# Editing a minibinder against a nuclear transport factor 2 family protein

The starting design is a 90-residue minibinder that lays its fourth helix across a nuclear transport factor 2 family protein from Gammaproteobacteria. Every structure and outcome here reflects a prediction model's view of the interface rather than a lab measurement.

Target: MSCDTPAPLRRALASTSVPGDPLMTNIDEQGVRATLQLYLDGAREGDVDKVRRSFHPQARMSGFLQGQSLVGGPEPYYEAVTNAPPPAKSGEPYQAEITHLAVAERVASATLVESSYLGMHFTTFFHLLKIGGNWQIISKTFMHHQ

Starting binder: NRKKVEKKVKKLKKKLKKFLKSPESKKLSKSELVKFIVKNVKKVVKEPEDAVPPSPPPSDDDDDDIAFVRRLVFIVLLLLFFVLEAFFEQ

Backbone model:
Amino acid sequence: MSCDTPAPLRRALASTSVPGDPLMTNIDEQGVRATLQLYLDGAREGDVDKVRRSFHPQARMSGFLQGQSLVGGPEPYYEAVTNAPPPAKSGEPYQAEITHLAVAERVASATLVESSYLGMHFTTFFHLLKIGGNWQIISKTFMHHQ
Amino acid sequence: NRKKVEKKVKKLKKKLKKFLKSPESKKLSKSELVKFIVKNVKKVVKEPEDAVPPSPPPSDDDDDDIAFVRRLVFIVLLLLFFVLEAFFEQ
Repeated sequence: MSCDTPAPLRRALASTSVPGDPLMTNIDEQGVRATLQLYLDGAREGDVDKVRRSFHPQARMSGFLQGQSLVGGPEPYYEAVTNAPPPAKSGEPYQAEITHLAVAERVASATLVESSYLGMHFTTFFHLLKIGGNWQIISKTFMHHQ
Repeated sequence: NRKKVEKKVKKLKKKLKKFLKSPESKKLSKSELVKFIVKNVKKVVKEPEDAVPPSPPPSDDDDDDIAFVRRLVFIVLLLLFFVLEAFFEQ
């Protein structure tokens, strides 16, 4: 019998972070905001590389534009960003605000309200994943307010 | 003026959707179809407006017209690119 039963193993390491730790939540919220800021900068500038980098490669993008449902991925949006004049070149105001942000460990949701994106108003719901230390948009669901 | 441009854009949208369903479009790659769509949309926004006696509008009216055209271009391109992507995802 080579195995003596040791006393119950206490934590061999310092205590781990608990869910809801304000420091870890703040860091993850900053990461989500950084990804959404990359998206917003790309949209404002017409920089499709920034927009593409904010999305997971297999992300979905769906919503309503002028009352017509659009269901799919973000590639049509990448092509529109590439081929249409961006807000930054028009001199028009483009305002966007994150009105909701919730993080649950490695997943997040966010709400973006966009004012005057090419004169259009949108409410967009994002879901995001943290993969390899990076936050990526996995779903964009948008509503064009007519 | 805006109603005339909006009518032309709606007509173009219908024409391009019909073209995307046609045998002629199947001879083109996705990249070529993107370029074709963009070329046709840009052509509509560059068409001359009907002649009007000189009565220059305020510069704010000019900015509104430009913004209106840019908005229509984005909307039409996004809608048509969703249609195009659906054809290639089958």

The binder's F74, I75, L78, L79 and F82 face a largely hydrophobic target surface that includes L65, L70, P76, Y77, A80 and M120. Alongside them, binder L77 and F81 follow the target from P76 to A84. Binder R70, R71 and E85 sit toward the ends of the patch, while V38 reaches target N83 from helix 3.

## Design 1: I75G

Binder I75, in helix 4, rests against target L65, Q66 and M120. With glycine there, the design ranks far lower than the start, and the model cannot place it with confidence. Glycine probably costs twice, removing a hydrophobic side chain and making the helix more flexible.

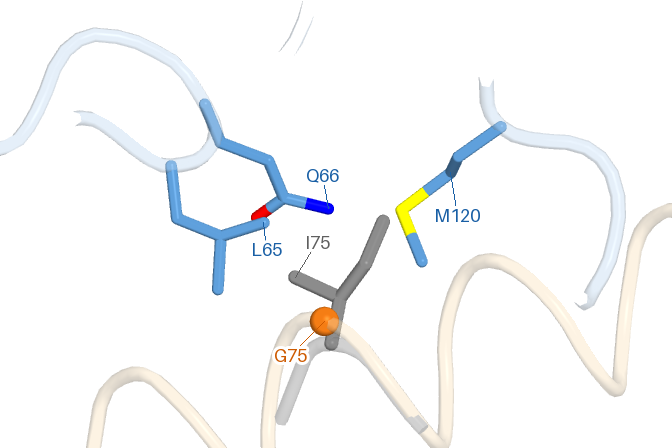
I75G near target L65, Q66 and M120, with the old side chain in gray, the new residue in orange and the target's residues in blue. Each close-up shows one of several predicted models, with close polar atoms joined by dashes; only those that persist from model to model count as bonds in the text.

## Design 2: A51I

Binder A51 lies in a loop with no consistent target contact. Computed binding is essentially unchanged. Isoleucine finds no partner either, so its extra bulk presumably has nothing to contribute. The edit is not kept.

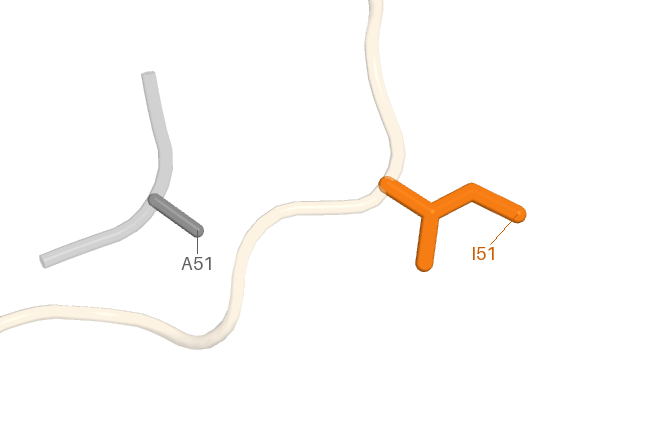
A51I, with the old binder laid onto the new pose and no target residue near enough to draw.

## Design 3: F74S

The ring of binder F74 sits among target Y77, A80, A84, Y117, L118 and M120. The serine variant is a far poorer predicted binder than the start, and no reliable binding arrangement emerges. A small polar side chain likely leaves this broad hydrophobic site unfilled.

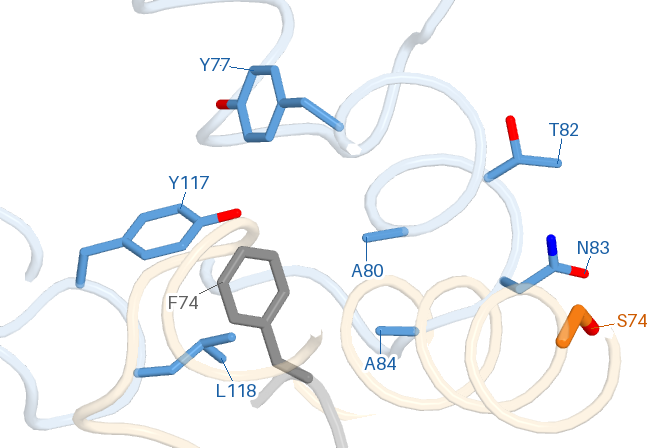
F74S laid onto the earlier pose, near target Y77, A80, A84, Y117 and L118.

## Design 4: L79K

Binder L79 touches target L65 and L70 from helix 4. This design outperforms the start in silico and becomes the best design so far, so L79K carries forward. Lysine keeps both leucine contacts, reaches target Q68 and hydrogen-bonds to target Q66. It seems to suit the boundary between greasy and polar surface: its carbon chain can cover the leucines while its amine meets the glutamines.

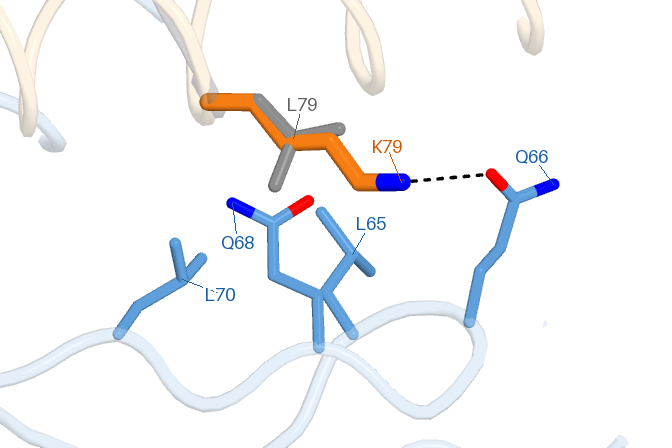
L79K beside target L65, Q66, Q68 and L70.

## Design 5: F81N

Binder F81 covers P76, E79 and A80 on a target helix. Computed binding drops sharply from the best design so far. Asparagine still touches target P76 and E79 but misses A80, and binder K42 loses a hydrogen bond to the backbone of target N83. Binder L77 and F82 gain contacts, but these apparently cannot replace the ring's broad surface.

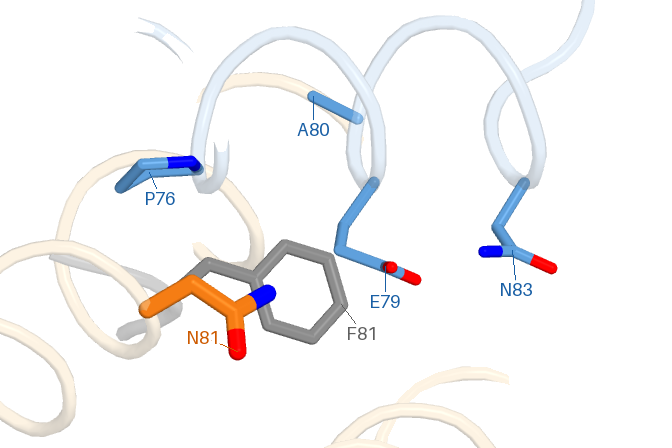
F81N against target P76, E79, A80 and N83.

## Design 6: L77I

Binder L77 leans on target N83 and A84. The isoleucine version ranks lower than the best design so far. It trades target A84 for E79 and A80, while binder F81 loses target A80 and binder K42 loses its hydrogen bond to target N83. Isoleucine branches closer to the backbone than leucine, which may disturb the neighboring packing.

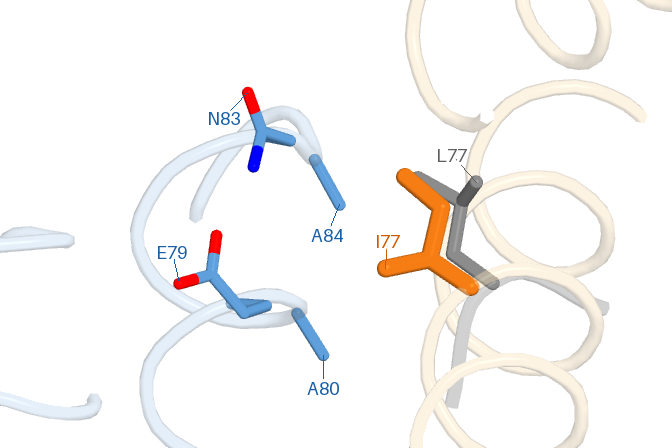
L77I near target E79, A80, N83 and A84.

## Design 7: R70A

Binder R70 lies along target P85, K89 and S90, hydrogen-bonding to the K89 backbone. The variant scores about level with the best design so far, and arginine stays. Alanine retains only target P85, while binder I66 and A67 pick up target S90 and E92, respectively. Those contacts may compensate, or the peripheral hydrogen bond may be worth little.

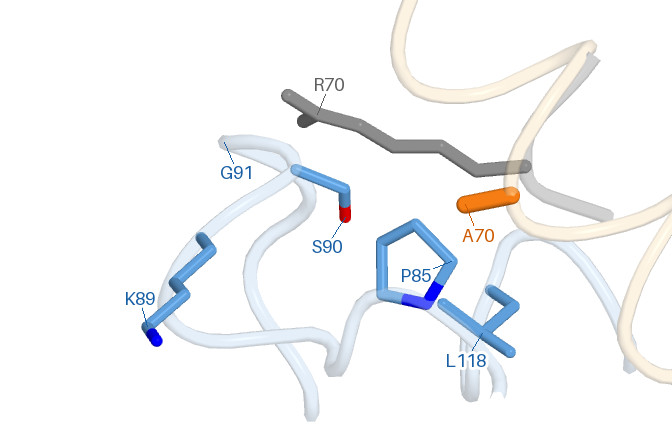
R70A near target P85, K89 and S90.

## Design 8: L78R

Binder L78 occupies the middle of the interface, against target L65, L70, P76, Y77 and A80. Arginine underperforms the best design so far in silico by a wide margin. The binder's placement becomes uncertain, plausibly because a long, charged side chain is costly to bury in hydrophobic surroundings. Unlike K79 next door, it may have no easy route to water or a polar partner.

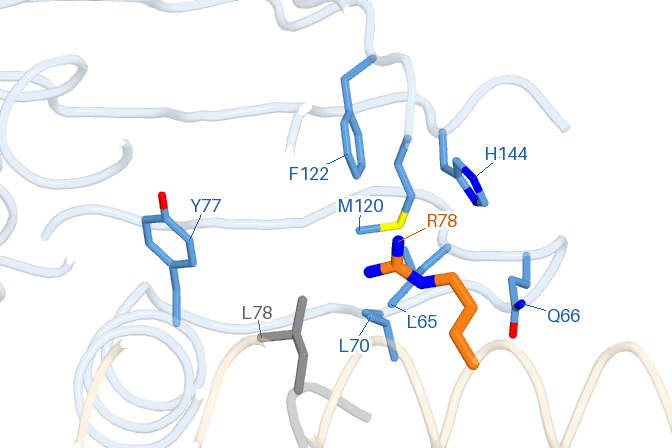
L78R laid onto the earlier pose, near target L65, L70, Y77 and M120.

## Design 9: R71N

Binder R71 contacts target L118 and M120 and donates a hydrogen bond to the L118 backbone. Computed binding goes down relative to the best design so far. Asparagine touches the same residues without that bond, probably because it is too short to reach the carbonyl.

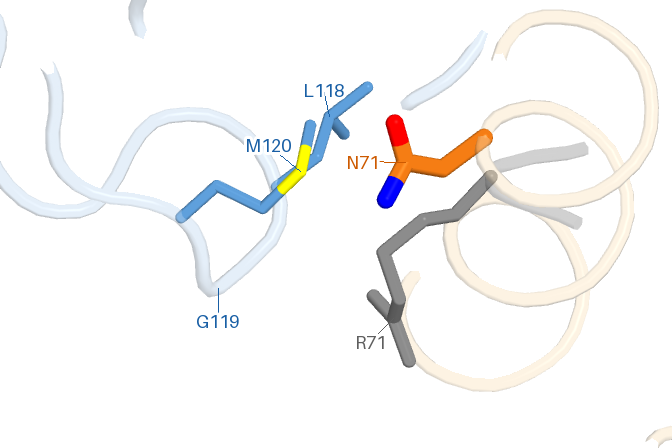
R71N beside target L118, G119 and M120.

## Design 10: A67R

Binder A67, early in helix 4, has no stable contact with the target. The design ranks about even with the best design so far and is set aside. Arginine reaches target E92, but a flexible contact at the rim likely adds little.

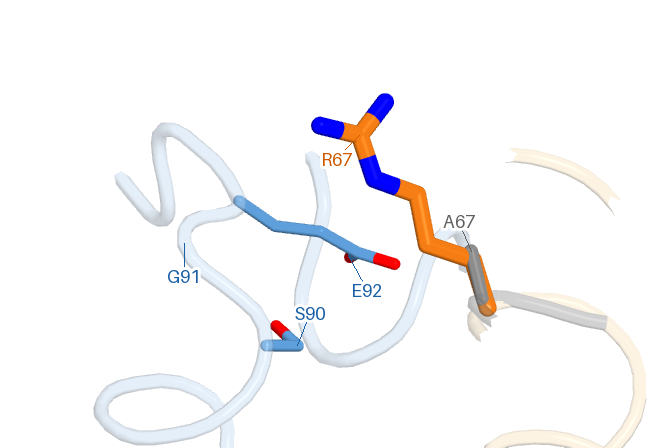
A67R near target S90, G91 and E92.

## Design 11: F82Y

Binder F82 lies over target L70, V71, G72 and P76. Tyrosine leaves computed binding about where it was, so phenylalanine remains. The ring contacts persist, and the new hydroxyl hydrogen-bonds to the backbone of target M61 and G73. Those bonds may only repay the cost of taking the polar groups out of water.

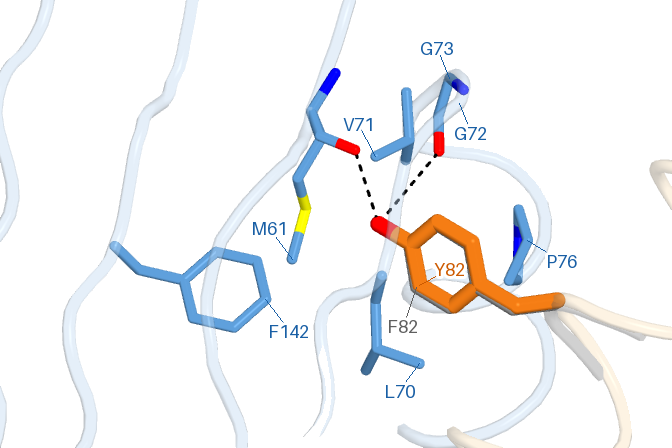
F82Y among target M61, L70, V71, G72, G73 and P76.

## Design 12: L77P

Binder L77 meets target N83 and A84 from the middle of helix 4. With proline, the design scores far below the best design so far and has no dependable docked structure. Proline lacks the backbone hydrogen needed for helical bonding, so it probably distorts the main binding helix.

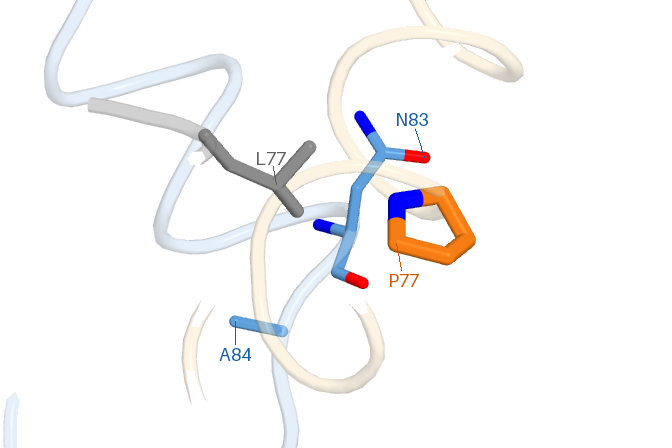
L77P laid onto the earlier pose, beside target N83 and A84.

## Design 13: V73M

Binder V73, also in helix 4, touches target A84. Methionine makes a better predicted binder, and the best design so far now carries L79K+V73M. The longer side chain keeps target A84 and extends to P85. That added packing, perhaps helped by methionine's greater preference for helices, may explain the gain. Binder K42 loses its hydrogen bond to target N83 here too, suggesting that this bond is dispensable.

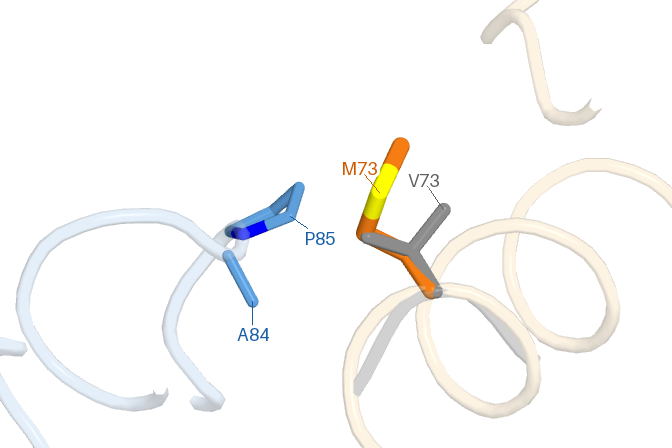
V73M against target A84 and P85.

## Design 14: L77I

Binder L77 still contacts target N83 and A84, now with M73 a helical turn away. Isoleucine ranks far lower than the best design so far. It again shifts toward target E79 and A80, and binder F81 again loses A80. This time binder M73 also loses target P85, and binder V34 loses target E79. The wider disruption may account for the larger penalty.

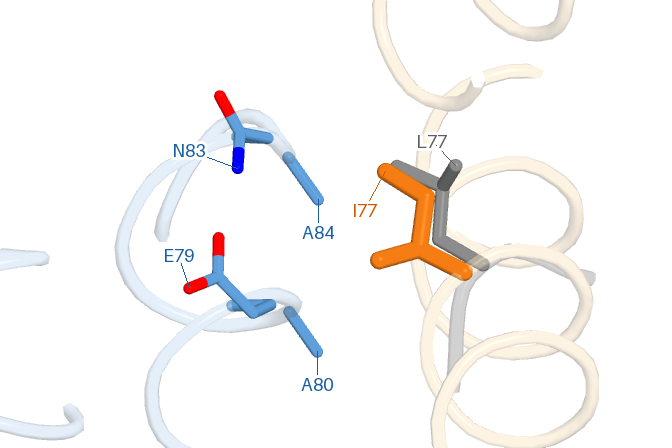
L77I with target E79, A80, N83 and A84 around it.

## Design 15: E85Q

Binder E85 sits against target E75 and P76, late in helix 4. Computed binding holds roughly steady, and the edit is not retained. Glutamine keeps target P76, leaves E75 and hydrogen-bonds to the G73 backbone. Removing a negative charge near another might be expected to help, and the contacts do not explain why it doesn't.

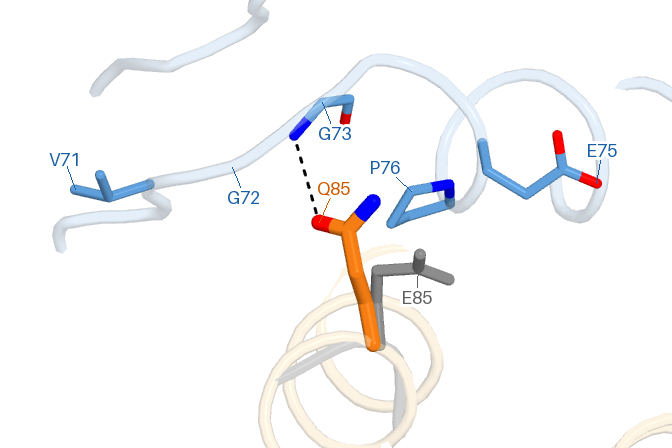
E85Q near target G73, E75 and P76.

## Design 16: A67R

Binder A67 still lacks a lasting target contact in the L79K+V73M background. The variant roughly ties the best design so far in silico, so alanine stays. Arginine now forms a salt bridge with target E92, while binder M73 loses target P85. The two changes may cancel, or water may weaken the salt bridge.

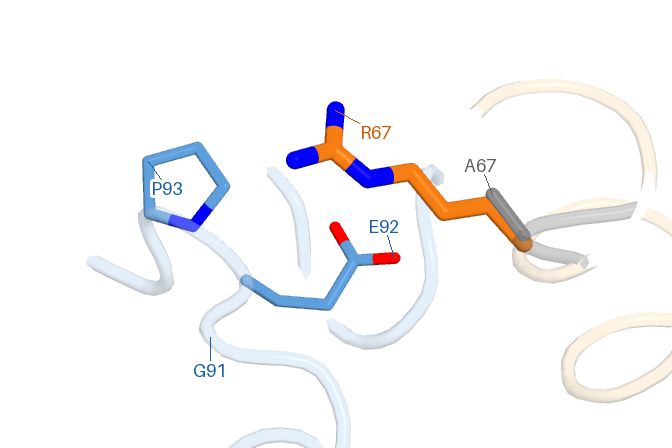
A67R near target G91, E92 and P93.

## The final design and what the target wants

The best design overall is L79K+V73M, a better predicted binder than the start, with a confidently modelled interface.

Final binder: NRKKVEKKVKKLKKKLKKFLKSPESKKLSKSELVKFIVKNVKKVVKEPEDAVPPSPPPSDDDDDDIAFVRRLMFIVLLKLFFVLEAFFEQ

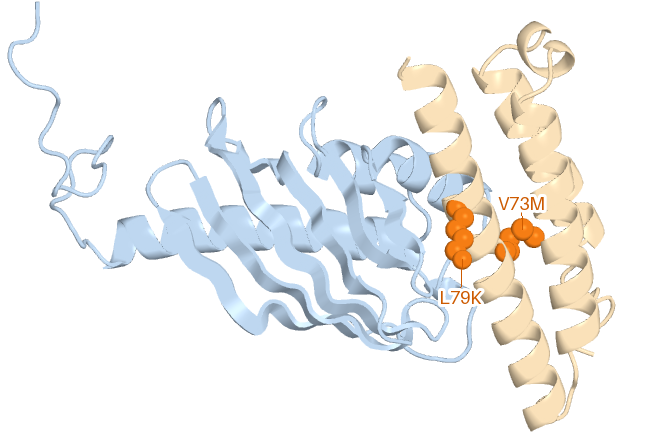
The final complex, with the target in pale blue, the binder in pale orange and the L79K+V73M side chains as orange spheres.

The predictions favor an unbroken helix with large hydrophobic side chains at binder positions 74, 75, 78 and 81, covering the target around L65, P76, Y77, A80 and M120. Shape matters at binder position 77, where leucine is preferred to isoleucine in both backgrounds.

Around that core, they favor long side chains at particular sites: binder M73 reaching target P85, binder R71 bonding to the backbone of target L118, and binder K79 crossing the target's leucines to bond with Q66 and Q68. Binder positions 51, 67, 70, 82 and 85 tolerate the edits tried, but new hydrogen bonds or a salt bridge there bring no clear computed gain.

The predictions disfavor glycine or proline within the binding face, small polar replacements for binder F74 or F81, and a charge at the central position 78.